Designing a nanobody against a PTS EIIA type-2 domain-containing protein

The target is a PTS EIIA type-2 domain-containing protein from Gammaproteobacteria.

Target sequence: MSDPTELGLHHFQALCGEALLSKKRIFERAAEVMGIALDLQSEPIYRALLAREKLGSTAIGEGVAIPHCRINHLSEAAGCLVSLKEPIDYGSTDGSEVDIIFVLLVPEQATQDHLNLLAGLARVFSESETRAKVRSANSAGQLTNLFITGAAP

Starting nanobody, numbered sequentially along the chain: EVQLVESGGRLVRTGGSLRLSCAASGFVSSILIMGWFRQAPGKEREVVAAIVPKLGDTWHADSVKGRFTISRDNAKNTVYLQMNSLKPEDTAVYYCAAITPSSVFRGKYNYWGQGTQVTVSS

The two are predicted to dock like this:
Amino acid sequence: MSDPTELGLHHFQALCGEALLSKKRIFERAAEVMGIALDLQSEPIYRALLAREKLGSTAIGEGVAIPHCRINHLSEAAGCLVSLKEPIDYGSTDGSEVDIIFVLLVPEQATQDHLNLLAGLARVFSESETRAKVRSANSAGQLTNLFITGAAP
Amino acid sequence: EVQLVESGGRLVRTGGSLRLSCAASGFVSSILIMGWFRQAPGKEREVVAAIVPKLGDTWHADSVKGRFTISRDNAKNTVYLQMNSLKPEDTAVYYCAAITPSSVFRGKYNYWGQGTQVTVSS
């Protein structure tokens, strides 16, 4: 199993078992949580996530989506893992609903390293064991432990 | 395993255009990133552009931004490099490369094509 801490992600938040019913609600919630954690305005984050999603769905299959965008005034990449209480229709290409969302924010001057980070996240969540650990977690702390130590929850 | 085959390299005039293709075969569903590299005579190989096939997100080196565009056709398991406004300094062997889950190291391309020669004349 790939170790999520090898992704080079310096800032991480987790939301477990959220009762969010649409893509827009998820982006709003993630933008709010990440804005507070990063001392950034949430509205530009929300708008940037929506703008990227309009270019093409960020769903990768098996119930997973990786919405992402470039953000001004961000010095390091930042992530927010959201697990949903109930899966939602996300417009994924395989027709499946989504219950695992990893929001990734990258600096405006994103490099090839940030593309590798995005690909690495897709790799981590393509593993069925990773998805099972996320789905079985009962707290944000358990979700965070998947990314800090690489250990099972 | 993954196999990569480049095609499309040839002689073109300065200011011309050329499209390279890289067809992937084997365990193509395992490919995380596809990239184009180039190596000019006497120089180190350098990355030109990269794409995440599952999501379509791309990156281009500053030396080629605005002139080269990486793209994909997932139905054909193929990536392309559209090269416009070609300059003599773009003369190089161009390599297609891929990163797969069989590698535990991020950023390390572990499959490579044999290369295709692009020569840009004045």

All structures and binding effects described here come from computation rather than measurement.

The first design makes the change I33Y in the binder's CDR1 loop, where Ile33 rests against the target's helical residues Leu115, Asn116 and Ala119. The prediction is that I33Y leaves the binder holding the target far less tightly. The variant cannot be placed reliably on the target, perhaps because tyrosine is too bulky to sit against this helix. The starting nanobody remains the running best.

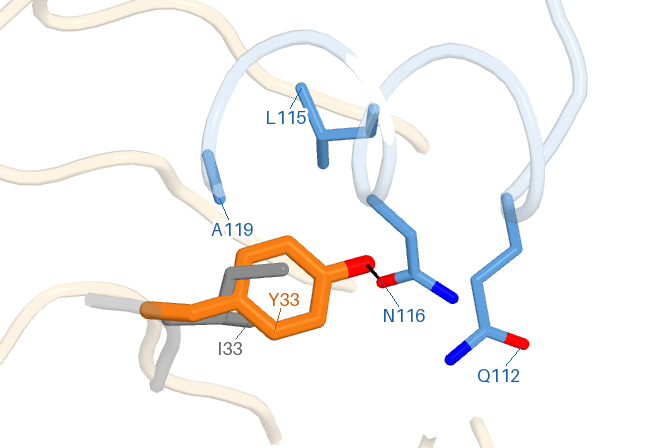
I33Y beside target Gln112, Leu115, Asn116 and Ala119, with the old side chain gray, the new one orange and target residues blue. These views use one predicted model apiece and draw its polar contacts as dashes; some don't hold up in repeat predictions, and the text doesn't count them.

P101K replaces a proline in the binder's CDR3 that only grazes target Arg123. The computed outcome for engagement of the target is an improvement. Lys101 also just grazes Arg123, but binder Phe105 gains contacts with target Glu6, Leu7 and Gly120. Proline restricts the backbone, so removing it may let the loop bring Phe105 onto the target. P101K is carried forward.

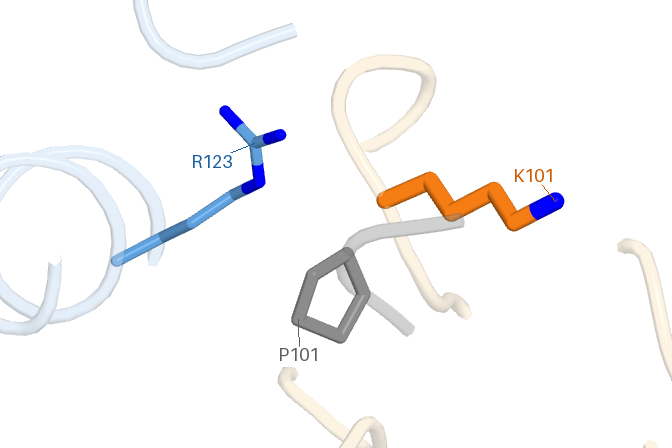
P101K beside target Arg123.

D57P alters CDR2, where binder Asp57 forms a salt bridge with target Arg52, hydrogen-bonds to His68 and lies against His68 and Leu118. Against the target, this variant is predicted to perform worse than the running best. Proline still touches His68 and Leu118 but makes neither polar interaction. That loss seems to outweigh a new contact from binder Leu55 to target Ile66 and a backbone hydrogen bond between binder Lys101 and target Arg123.

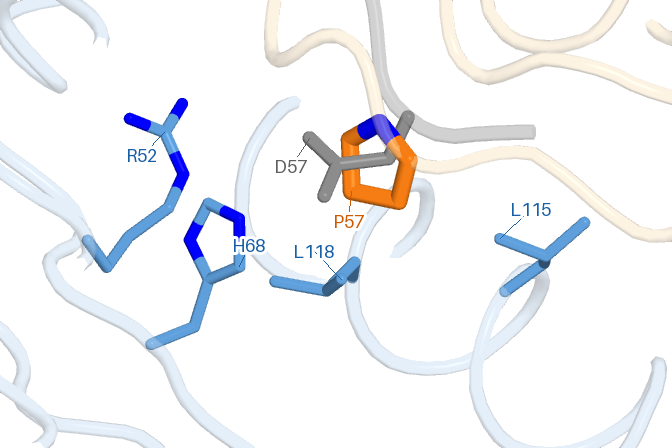
D57P beside target Arg52, His68, Leu115 and Leu118.

D57Q puts a longer, neutral amide in place of the same aspartate, the partner of target Arg52 and His68. Modelled binding after this change is reduced. Gln57 hydrogen-bonds to His68 and touches target Leu115 and Leu118, but it cannot form the salt bridge, which probably explains the decline.

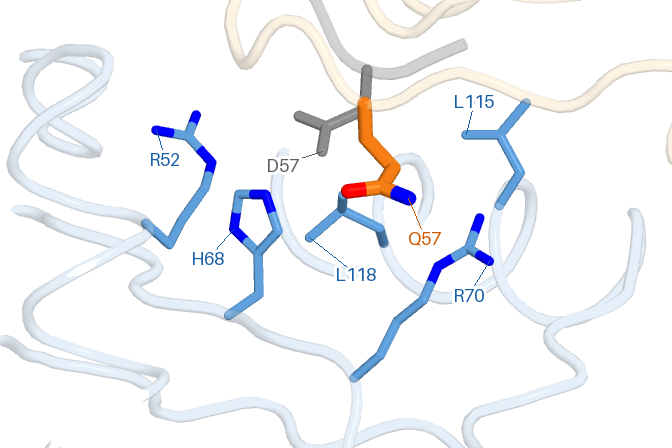
D57Q among target Arg52, His68, Arg70, Leu115 and Leu118.

D57N swaps the carboxylate facing target Arg52 and His68 for an amide of nearly the same size. If the binder undergoes this change, the complex is expected to form far less readily. Asn57 keeps the hydrogen bond and the contacts with target His68 and Leu118, losing only the salt bridge. Such a close substitution suggests that the charge itself matters, though the contacts do not explain why asparagine costs more than glutamine or proline.

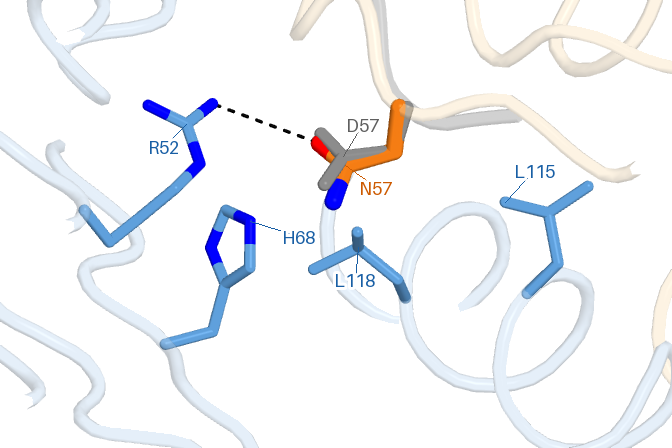
D57N beside target Arg52, His68, Leu115 and Leu118.

D57I places a branched hydrocarbon where Asp57 meets target Arg52, His68 and Leu118. In the prediction, it leaves the binder gripping the target much less tightly. No dependable bound arrangement emerges, plausibly because isoleucine can supply neither of aspartate's polar interactions. The running best still carries only P101K.

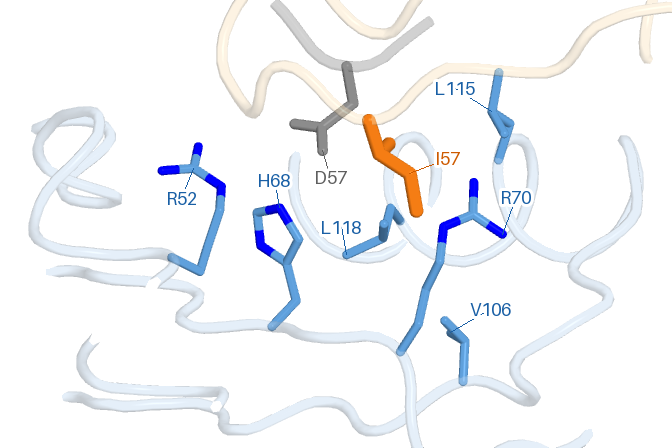
D57I among target Arg52, His68, Arg70, Val106, Leu115 and Leu118.

L55F enlarges a binder CDR2 residue that nestles against target Thr58, Ile60 and Leu118 and makes a backbone hydrogen bond to Arg52. The predicted outcome for target engagement is a gain. Phe55 keeps all these interactions and also reaches target His68 and Ala122, although binder Phe105 loses touch with target Glu6. The ring probably fills this largely nonpolar pocket more completely than leucine does. L55F joins P101K in the running best.

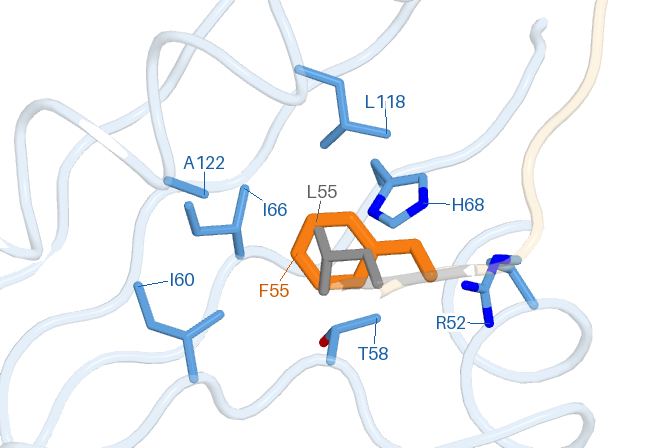
L55F among target Arg52, Thr58, Ile60, Ile66, His68, Leu118 and Ala122.

D57I is now made alongside Phe55, again replacing the aspartate that bonds to target Arg52 and His68. This variant is computed to perform worse than the running best. Here Ile57 settles against target Leu115 and Leu118 with neither polar interaction, and binder Phe55 loses target Ala122. Hydrophobic contact appears to be a poor substitute for the charge pair.

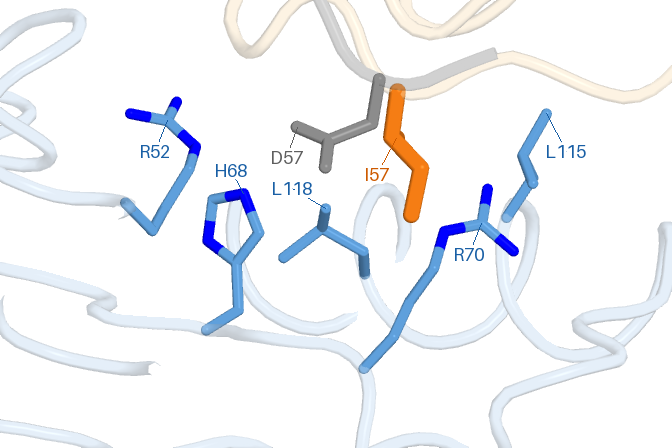
D57I among target Arg52, His68, Arg70, Leu115 and Leu118.

D57K reverses the charge of the binder residue paired with target Arg52. Predicted binding after this change is sharply reduced. The modelling finds no convincing placement for the variant. A likely reason is that lysine both removes the salt bridge and repels Arg52, so Asp57 stays.

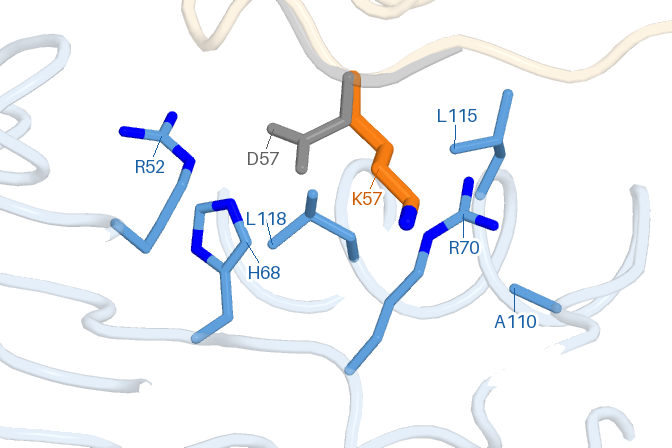
D57K laid onto the earlier design's pose, near target Arg52, His68, Arg70, Leu115 and Leu118.

K54Y changes a CDR2 lysine that, in the running best, leans on target Ile60. With this change, the complex is expected to form about as readily as before. Tyr54 keeps that contact and hydrogen-bonds to the backbone of target Ala59, while binder Val52 and Phe55 lose target Ala119 and Ala122, respectively. The gain and the losses may cancel, and Lys54 is retained.

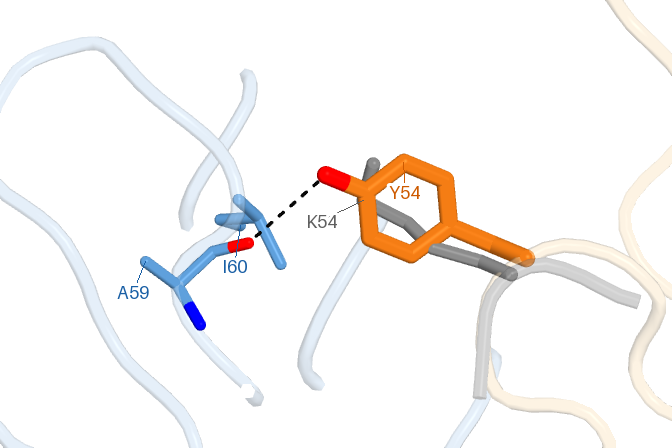
K54Y beside target Ala59 and Ile60.

V52R introduces a long, positive side chain in CDR2, where binder Val52 touches target Leu115 and Ala119. By computation, it leaves the binder attached far less tightly. The variant's position on the target is uncertain. Arginine probably finds neither room nor a charge partner on this nonpolar stretch of helix.

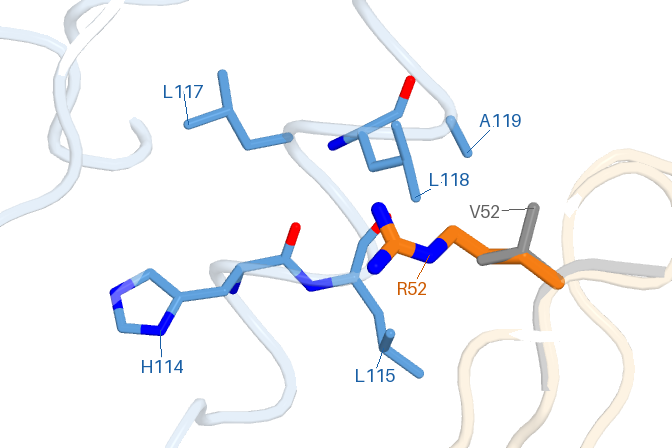
V52R laid onto the earlier design's pose, near target His114, Leu115, Leu117, Leu118 and Ala119.

W59Y substitutes a smaller aromatic residue for binder Trp59, which covers target Thr111, Gln112 and Leu115. The modelled outcome for engagement is essentially no change. Tyr59 keeps Thr111 and Leu115 but not Gln112. Elsewhere, binder Phe105 regains target Glu6 and binder Val52 loses target Ala119. Either ring seems adequate here, and the running best keeps Trp59.

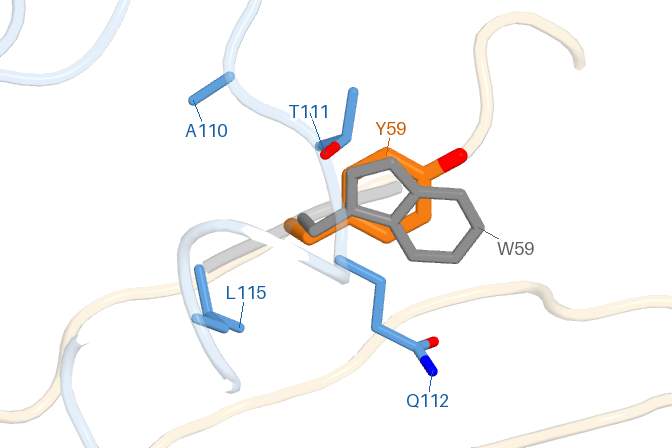
W59Y beside target Ala110, Thr111, Gln112 and Leu115.

V52E brings a negative charge to the spot where binder Val52 meets target Leu115 and Ala119. Against the target, the variant is predicted to perform far worse than the running best. Glu52 keeps only Ala119. Binder Ile33 loses target Asn116 and binder Val47 loses target Gln112, which now hydrogen-bonds to binder Tyr109. Since both charges fare badly at position 52, the likely trouble is burying a larger, charged group against a nonpolar surface.

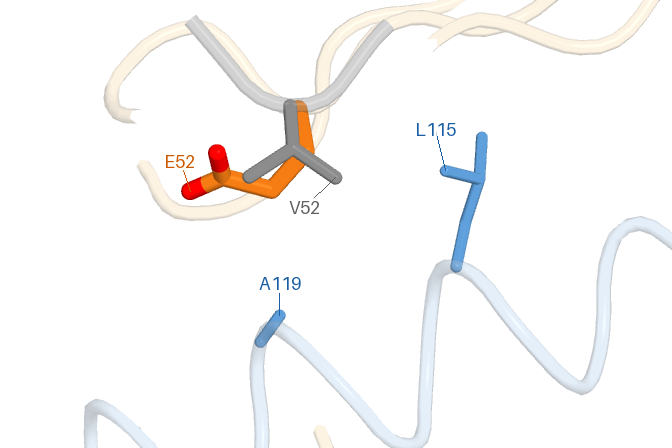
V52E beside target Leu115 and Ala119.

F55Y adds a hydroxyl to the binder ring that sits among target Thr58, Ile60, His68, Leu118 and Ala122. Computed binding after this change is greatly reduced. Tyr55 hydrogen-bonds to the backbone of Thr58 but loses both Ala122 and the backbone hydrogen bond to target Arg52. Accommodating the hydroxyl may shift the residue out of a snug fit, at a cost the new bond does not repay. Phe55 stays.

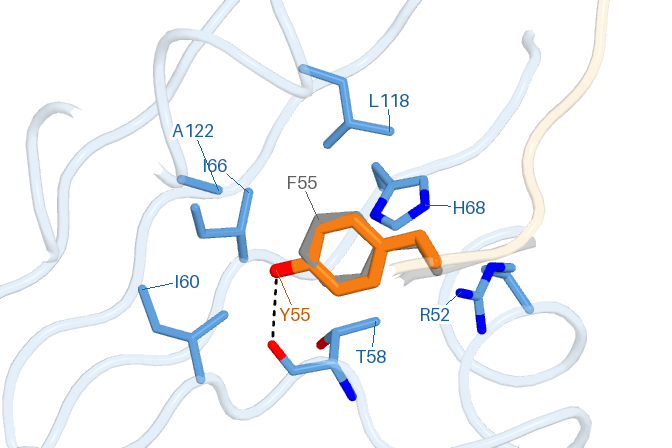
F55Y among target Arg52, Thr58, Ile60, Ile66, His68, Leu118 and Ala122.

K101D reverses the charge of binder Lys101, which in the running best lies against target Arg123. If the binder undergoes K101D, the complex is predicted to form more readily. Asp101 only brushes Arg123. Binder Lys54 gains target Ala122 and binder Phe105 gains target Leu117, while Phe105 loses target Ser2 and binder Ile33 loses target Asn116. Relief of repulsion from Arg123 may help, although no salt bridge appears. Because lysine itself improves on proline, charge is unlikely to be the whole story at this position. K101D is kept.

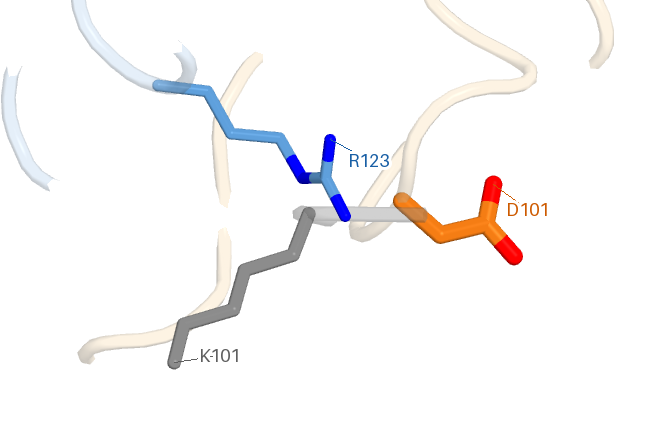
K101D beside target Arg123.

The best design overall differs from the start by L55F and P101D. It is predicted to bind far better than the starting nanobody, and its interface is modelled with confidence.

Final sequence: EVQLVESGGRLVRTGGSLRLSCAASGFVSSILIMGWFRQAPGKEREVVAAIVPKFGDTWHADSVKGRFTISRDNAKNTVYLQMNSLKPEDTAVYYCAAITDSSVFRGKYNYWGQGTQVTVSS

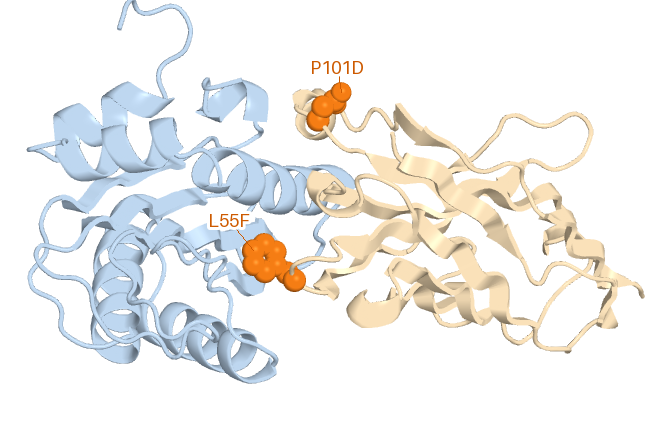
The whole final complex, with the target pale blue, the binder pale orange and the side chains that differ from the start as orange spheres.

The predictions favor a binder anchored through CDR2. Position 57 does best with aspartate, which pairs with target Arg52 and hydrogen-bonds to His68. Position 55 does best with phenylalanine, whose ring fills the pocket lined by target Thr58, Ile60, Ile66, His68, Leu118 and Ala122. Compact nonpolar side chains, binder Ile33 and Val52, suit the target helix at Leu115 and Ala119. In CDR3, aspartate is preferred to lysine at position 101, and lysine to proline, possibly because of how the loop presents Phe105 to target Leu7, Leu117 and Gly120. Binder positions 54 and 59 are more forgiving, and each tolerates tyrosine.

The same predictions argue against a neutral or positive residue at binder position 57, a long charged one at 52, and tyrosine at 33 or 55. They favor preserving the salt bridge and the close nonpolar fit over adding a hydrogen bond at their expense.